# Fitting a helical minibinder to an SH3 domain-containing protein

The surface this binder covers is a patch of beta strands and neighbouring loops on an SH3 domain-containing protein from Micrococcales. The strands carry aromatic and small residues, with charged side chains around the edges. The binder, an 89-residue minibinder, lies across the patch mainly by its second helix.

Target sequence: MRAQLTADHEVPDRAPLTVRPGDPVTVGDRDTEWPAFVFITAVNGCGWVPARHVDIDGAAGIVRTGYDTTELAARAGDVVELVAEDVESGWSWCRDAAGREGWVPNRVLARD

Starting binder sequence: GETAKEAVERVLERFGLKRRVYNYVMMLAHFAKQVAGEAEDEEELLEKLIEKAGETEVAVRFLSQLYEERPEEVEEILRELVRRAMANR

Predicted complex (target, then binder):
């Protein structure tokens, strides 16, 4: 399925995080802008992941479902392939013409 | 009160920290918040923050790098995070 960006998606210069099932994490707060997301600290980095991906017990957690925080930078008018839509988080995993992949907010995607 | 994101933005701005380290500073802000209830004052909270960070490999790595780049500012950055966590507990 294809979509076109309706606005630029800029990606801040931040290190991405990949986590796998079974990874232990320290769990922080829910994000105020994106409430599906919780802040985590893993052995290899830190970042925001959907809370449903983590079995949370207070400030501790174990990753249940793997996640890659990588975002895809793109400009308004760019056409991307929608690889997977996550309605609950409000993001879609997209692939651009160069084969680069990452999350794009659903609100800046117009579908065919 | 002040959100963790607002606190981190203020710290990055005050110390001229790169956007690249945003999540690492967020990690330290969360650690400070998590242990703030156990501390009587800022000095005790700073000690607990350092101890918590020392138990976490990614935090140790970040603080070591920060110390190499900004040896005179590391303590002040941690104290600013501590001050903000105390004000919001």
């Amino acid at each position: 399925m294809r979509a076109q960006l309706t606005a630029d998606h800029e990606v801040p210069d931040r290190a991405p995080l990949t986590v796998r099932p079974g990874d232990p994490v320290t769990v922080g707060d829910r994000d105020t802008e994106w409430p599906a997301f919780v802040f985590i600290t893993a052995v290899n980095g830190c970042g925001w992941v959907p809370a449903r991906h983590v079995d949370i017990d207070g400030a501790a957690g174990i990753v249940r479902t793997g996640y890659d925080t990588t975002e895809l930078a793109a400009r308004a008018g760019d056409v991307v392939e929608l690889v997977a839509e996550d309605v609950e988080s409000g993001w879609s995993w997209c692939r651009d013409a160069a084969g680069r992949e990452g999350w794009v907010p659903n609100r800046v995607l117009a579908r065919d | 009160g002040e959100t963790a994101k607002e606190a981190v933005e203020r710290v990055l701005e005050r110390f001229g920290l790169k956007r690249r380290v945003y999540n690492y500073v967020m990690m330290l802000a969360h650690f400070a918040k998590q242990v703030a209830g156990e501390a009587e004052d800022e000095e005790e909270l700073l000690e607990k923050l350092i101890e918590k960070a020392g138990e976490t490999e990614v935090a140790v790595r970040f603080l070591s790098q920060l110390y190499e780049e900004r040896p005179e500012e590391v303590e002040e950055i941690l104290r600013e995070l501590v001050r903000r966590a105390m004000a919001n507990r």

All structures and binding outcomes here are computational estimates, and none has been measured. Each candidate is made from the best design so far, called the reference, and compared with it. Residues belong to the binder unless identified as the target's.

## 1. Position 19

Problem: What's the binding verdict on phenylalanine in place of Arg19?

Solution: Unfavourable, with weaker predicted binding. In helix 2, Arg19 sits near the like charge of target Arg14. Phenylalanine removes that repulsion and rests against target Pro12 and Arg14, while Asn23 gains a hydrogen bond to the backbone of target Cys46. These apparent gains leave the decline unexplained, and the starting design remains the reference.

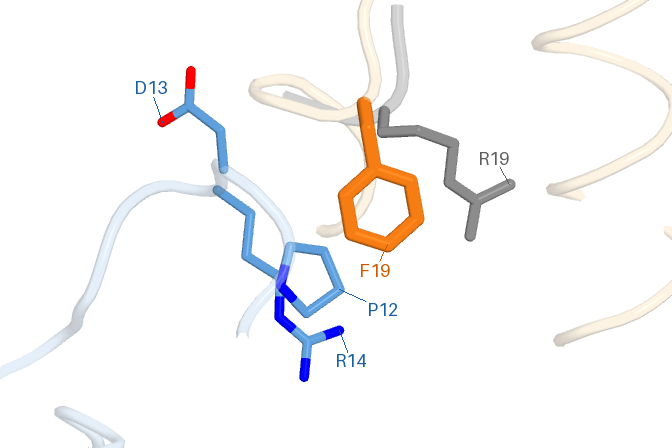
Phenylalanine (new, orange) in place of Arg19 (old, gray), with target Pro12, Asp13 and Arg14 in blue. Throughout, dashed lines are the polar contacts of just the one model drawn; the text counts only contacts that most of the models share.

## 2. Positions 22 and 58

Problem: Is complex formation favoured or disfavoured by leucine in place of Tyr22 together with arginine in place of Val58?

Solution: Strongly disfavoured, in the prediction. In the reference, Tyr22 of helix 2 leans on target Arg14, and Val58 of helix 4 covers target Gly45. The candidate cannot be placed reliably, so its contacts are unknown. A long, charged arginine may fit poorly against the glycine, but either replacement could be responsible.

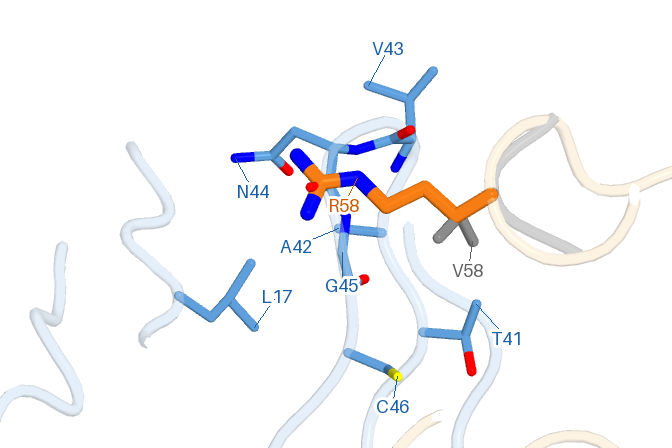
Arginine in place of Val58, overlaid on the reference pose near target Val43, Gly45 and Cys46.

## 3. Position 31

Problem: Does tyrosine in place of Phe31 hurt binding?

Solution: Yes, it is predicted to. Both rings only graze target Thr26 and Thr41 from helix 2, and Lys33 gains packing against target Asp29. The added hydroxyl may be awkward to accommodate without a partner, though the contacts show no clear cause.

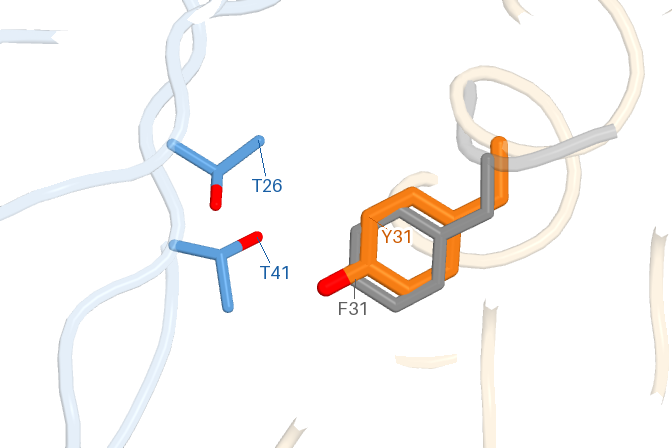
Tyrosine in place of Phe31, beside target Thr26 and Thr41.

## 4. Position 23

Problem: What's the binding outcome of aspartate in place of Asn23?

Solution: A predicted reduction. Asn23, in helix 2, lies against target Phe39. Aspartate keeps that contact and adds a salt bridge to target Arg14 and a hydrogen bond to target Trp48. However, Tyr22 leaves target Arg14, and Arg20 loses its backbone hydrogen bond with target Asp13. The new charge may disturb that target loop at a cost greater than its gains.

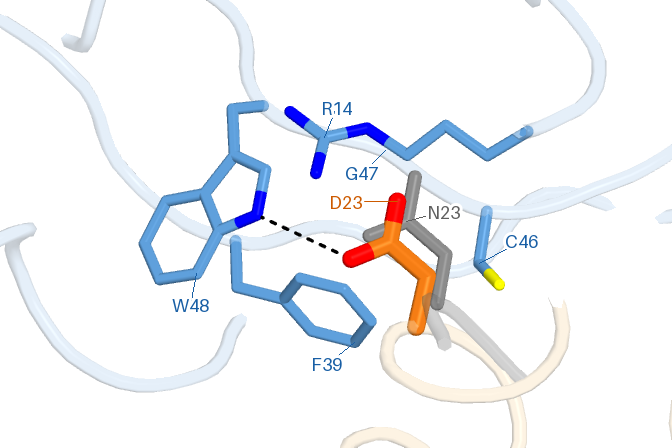
Aspartate in place of Asn23, among target Arg14, Phe39 and Trp48.

## 5. Position 23

Problem: Would leaving out methionine in place of Asn23 mean missing a better binder?

Solution: No, computed binding declines sharply. Methionine reaches beyond target Phe39 to target Arg14, Cys46, Gly47 and Trp48, while Tyr22 again loses its contact with that arginine. Touching more of the target need not mean fitting it better, and this spot seems to suit a small, neutral side chain.

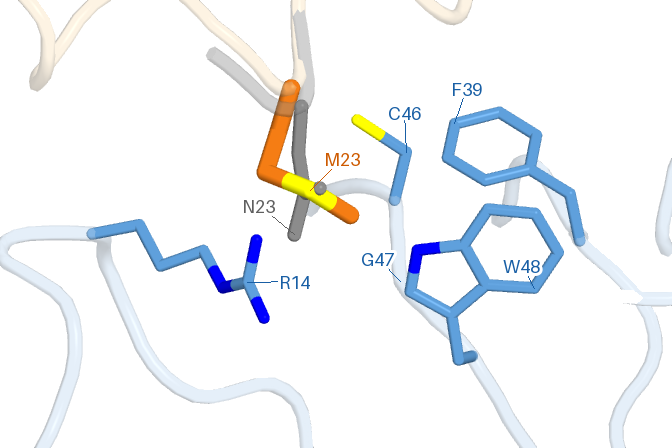
Methionine in place of Asn23, with target Arg14, Phe39, Cys46, Gly47 and Trp48.

## 6. Position 30

Problem: What's the binding verdict on asparagine in place of His30?

Solution: Favourable, with stronger predicted binding. His30, in helix 2, lies over target Gly28, Asp29 and Phe39 and hydrogen-bonds to the aspartate's backbone. Asparagine keeps the bond and the glycine contact but gives up the other packing. A compact amide probably meets this strand more comfortably than a ring does. This candidate becomes the reference.

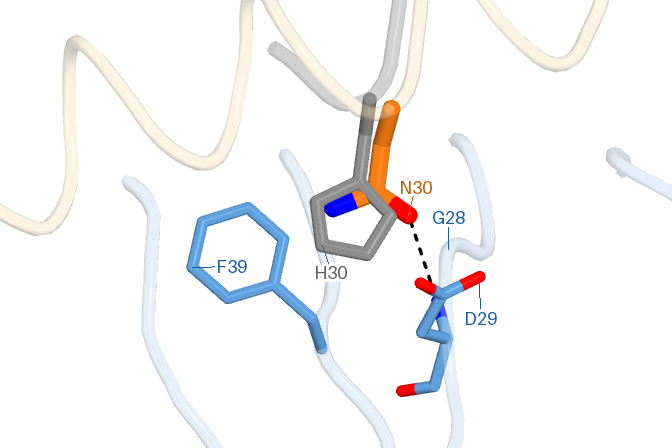
Asparagine in place of His30, by target Gly28, Asp29 and Phe39.

## 7. Position 19

Problem: Is complex formation favoured or disfavoured by lysine in place of Arg19?

Solution: Neither, as modelled binding is about the same. Lysine keeps the positive charge that arginine holds near target Arg14, and only brushes that residue and target Asp13. Elsewhere, Lys5 gains a salt bridge with target Glu33 without evident benefit. The reference keeps Arg19.

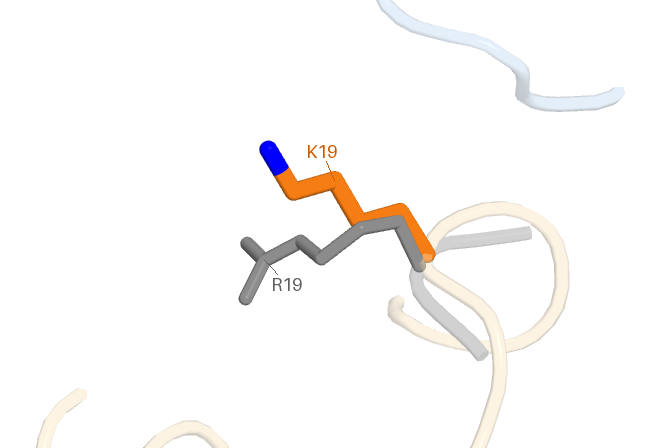
Lysine in place of Arg19, with no target residue near enough to draw.

## 8. Position 56

Problem: Does glycine in place of Thr56 hurt binding?

Solution: No, predicted binding is essentially unchanged. Thr56 sits in a loop and just reaches target Thr41, whereas glycine makes no lasting contact. So light a touch apparently contributes little. The replacement is not carried forward.

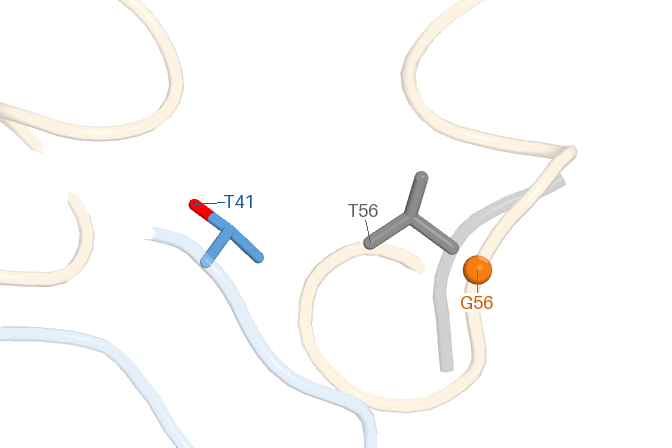
Glycine in place of Thr56, near target Thr41.

## 9. Position 26

Problem: What's the binding outcome of arginine in place of Met26?

Solution: A large predicted reduction. From helix 2, both side chains lie against target Phe39 and Trp48, but arginine brings a charge to this nonpolar patch. Although Asn23 gains a hydrogen bond to target Trp48, Lys5 loses its salt bridge to target Asp31, Tyr22 its contact with target Arg14, and Asn30 its bond to the backbone of target Asp29. The arginine appears to unsettle the surrounding interface.

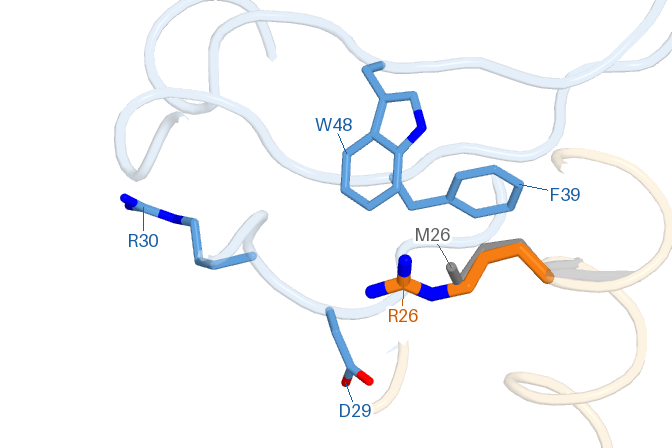
Arginine in place of Met26, with target Asp29, Arg30, Phe39 and Trp48.

## 10. Positions 26 and 34

Problem: Would passing over isoleucine in place of Met26, paired with asparagine in place of Gln34, mean missing a better binder?

Solution: Yes, the pair is predicted to bind better. Isoleucine still covers target Phe39 and Trp48. Further along helix 2, asparagine preserves glutamine's hydrogen bond to the backbone of target Val27 and its contact with target Ala59. New hydrogen bonds join the Ala4 backbone to target Asp29 and Lys52 to target Thr26, and Asn23 meets target Arg14. Shorter side chains may let the binder settle closer, though neither replacement can be credited alone. Both enter the reference.

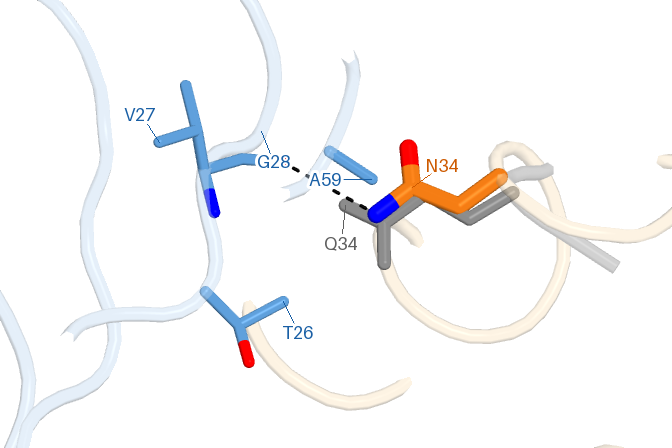
Asparagine in place of Gln34, beside target Thr26, Val27, Gly28 and Ala59.

## 11. Position 5

Problem: What's the binding verdict on arginine in place of Lys5?

Solution: Unfavourable, as binding is expected to weaken. Lys5, in helix 1, lies along target Asp31 and Trp48 and forms a salt bridge with the aspartate. Arginine retains the bridge and the tryptophan contact but no longer packs against the aspartate. Shape therefore seems to matter as well as charge.

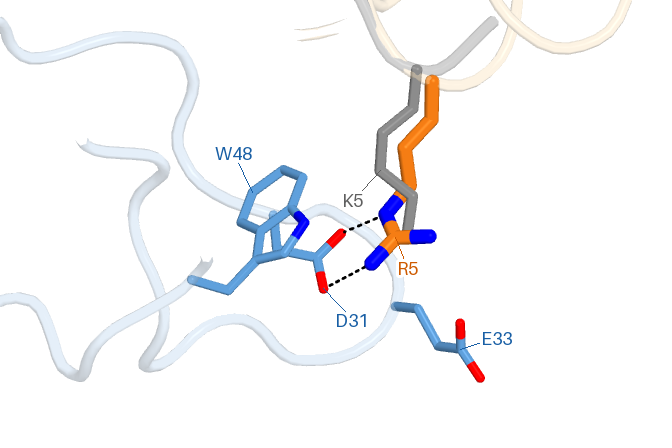
Arginine in place of Lys5, near target Asp31, Glu33 and Trp48.

## 12. Position 26

Problem: Is complex formation favoured or disfavoured by serine in place of Ile26?

Solution: Disfavoured, by the prediction. Serine touches target Phe39 but loses target Trp48. Lys5 also leaves that tryptophan, and Asn23 leaves target Arg14. Gains elsewhere, including a salt bridge from Lys5 to target Glu33, do not compensate. A small polar residue probably covers too little of the aromatic patch.

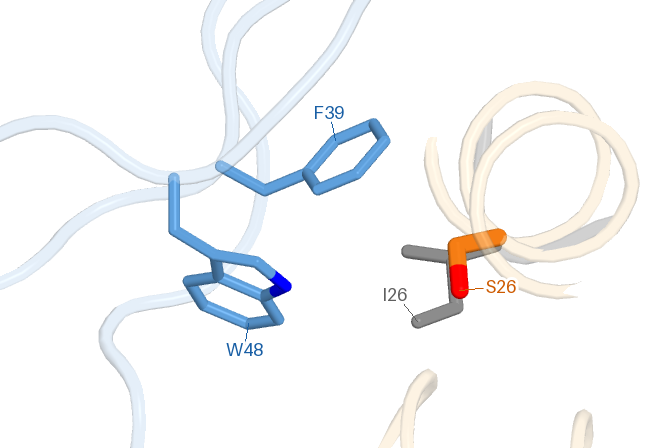
Serine in place of Ile26, facing target Phe39 and Trp48.

## 13. Position 33

Problem: Does isoleucine in place of Lys33 hurt binding?

Solution: Yes, predicted binding suffers badly. In the reference, Lys33 of helix 2 only skims target Asp29, and the candidate yields no trustworthy bound arrangement. A positive charge near that aspartate may matter more than the light contact suggests, but the size of the loss is unexplained.

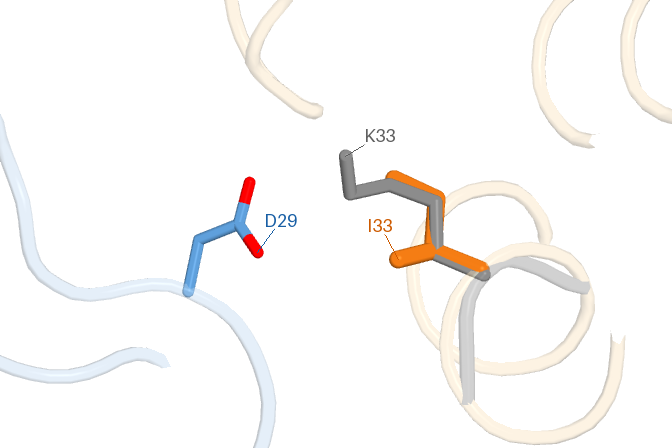
Isoleucine in place of Lys33, overlaid on the reference pose near target Asp29.

## 14. Position 8

Problem: What's the binding outcome of alanine in place of Val8?

Solution: A predicted improvement. Neither residue at this helix 1 position keeps contact with the target. Nearby Lys5 gains a salt bridge with target Glu33, while Asn23 loses its contact with target Arg14. That bridge also appears in candidates that do not improve, so it is unlikely to be the whole cause. Alanine's small size and preference for helices may help indirectly. Ala8 joins the reference.

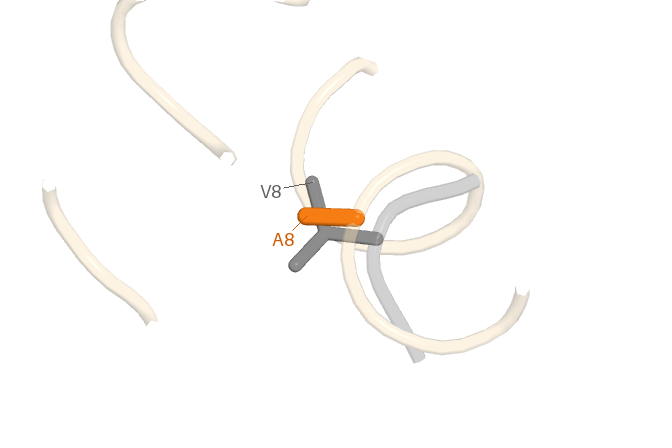
Alanine in place of Val8, with no target residue close enough to show.

## 15. Position 27

Problem: Would skipping leucine in place of Met27 mean missing a better binder?

Solution: No, modelled binding falls steeply. Both residues reach from helix 2 to target Phe39, Thr41 and Cys46, and the only visible loss is the packing of Lys52 against target Thr26. That hardly accounts for the drop. Perhaps flexible, unbranched methionine follows this surface in a way that branched leucine cannot.

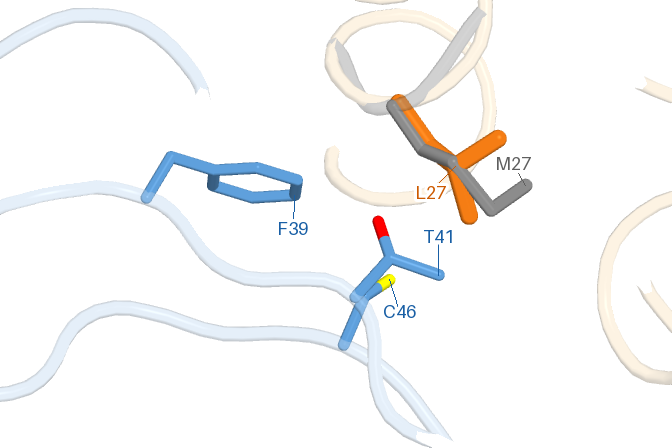
Leucine in place of Met27, with target Phe39, Thr41 and Cys46.

## 16. Positions 26 and 33

Problem: What's the binding verdict on tyrosine in place of Ile26 along with histidine in place of Lys33?

Solution: Very unfavourable, with much weaker predicted binding. In the reference, Ile26 covers target Phe39 and Trp48, and Lys33 lightly meets target Asp29. The candidate's placement is too uncertain to read contacts from. Tyrosine may crowd the aromatic patch and histidine largely gives up the positive charge, but their effects cannot be separated.

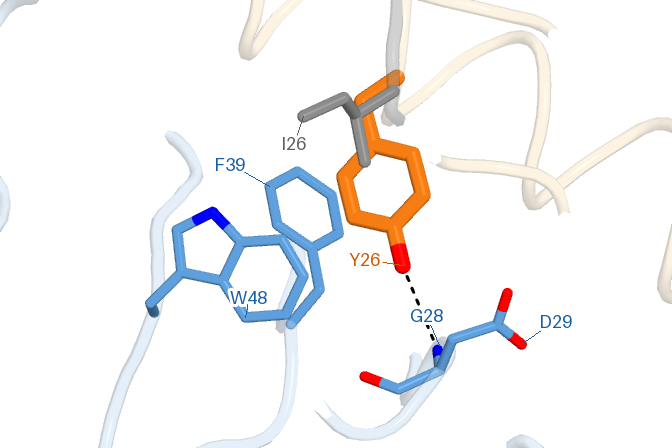
Tyrosine in place of Ile26, with target Gly28, Asp29, Phe39 and Trp48.

## 17. Positions 31 and 34

Problem: Is complex formation favoured or disfavoured by isoleucine in place of Phe31 plus phenylalanine in place of Asn34?

Solution: It is predicted to be heavily disfavoured. Phe31 by now rests on target Thr26 and Thr41, and isoleucine holds neither. Phenylalanine at 34 keeps target Ala59 but cannot hydrogen-bond to the backbone of target Val27. Lys52, in helix 3, also loses its hold on target Thr26. Either replacement, or both, could cause the decline.

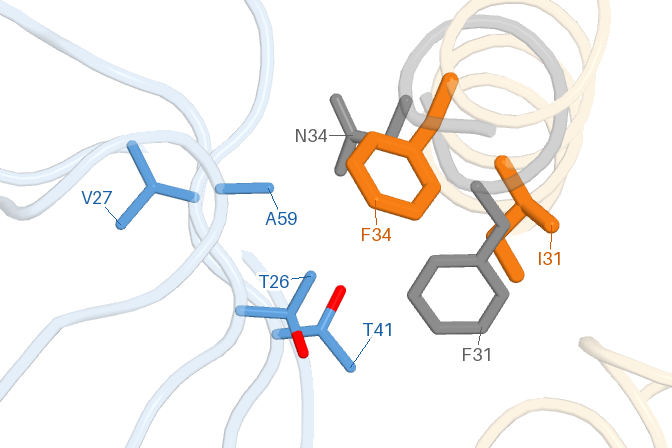
Isoleucine in place of Phe31 and phenylalanine in place of Asn34, near target Thr26, Val27, Thr41 and Ala59.

## 18. Position 34

Problem: Does methionine in place of Asn34 hurt binding?

Solution: No, computed binding is about the same. Methionine trades the backbone bond to target Val27 for packing against target Thr26, and keeps target Ala59. Lys52 lets go of that threonine, while Lys33 gains a salt bridge with target Asp29. The lost bonds thus seem replaceable, which points tentatively to the missing Phe31 ring or the bulk of Phe34 in candidate 17. The reference keeps Asn34.

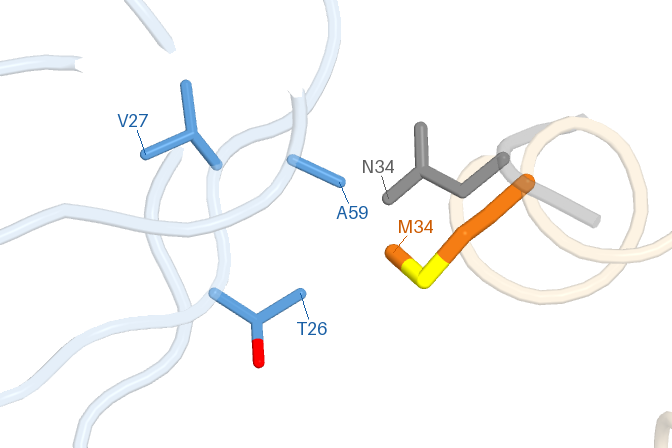
Methionine in place of Asn34, beside target Thr26, Val27 and Ala59.

## What this target wants from a binder

The best design overall is candidate 14, predicted to bind far better than the start, with a confidently modelled interface. It carries alanine in place of Val8, isoleucine in place of Met26, asparagine in place of His30 and asparagine in place of Gln34.

Final binder sequence: GETAKEAAERVLERFGLKRRVYNYVIMLANFAKNVAGEAEDEEELLEKLIEKAGETEVAVRFLSQLYEERPEEVEEILRELVRRAMANR

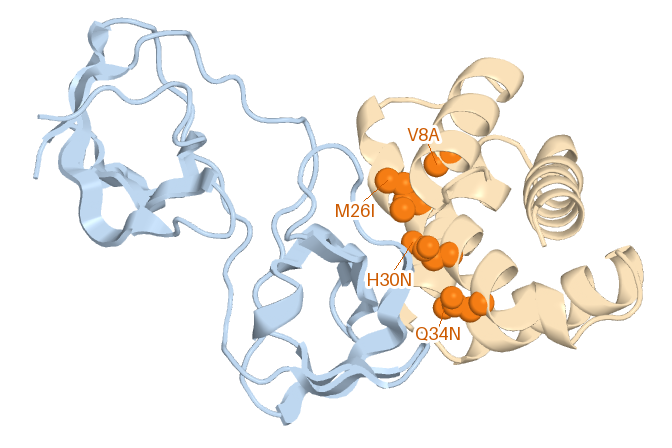
The whole final complex, with the target pale blue, the binder pale orange and the side chains that differ from the start as orange spheres.

The predictions favour a nonpolar centre on helix 2: Ile26 over target Phe39 and Trp48, Met27 against target Phe39, Thr41 and Cys46, and Phe31 on target Thr26 and Thr41. Around it they favour compact, neutral amides, with Asn23 beside target Phe39 and Asn30 bonded to the backbone of target Asp29. Position 34 accepts either asparagine or methionine. At the rim, the preferences are lysine at 5 for target Asp31 and Glu33, lysine at 33 near target Asp29, and alanine at 8, just off the interface.

The predictions argue against arginine or serine at 26, aspartate or methionine at 23, and a hydrophobic substitute such as phenylalanine at 19 or isoleucine at 33. Even conservative replacements, namely leucine at 27, tyrosine at 31 and arginine at 5, weaken modelled binding. This surface appears to reward side chains of closely matched size and shape more than it rewards added contacts.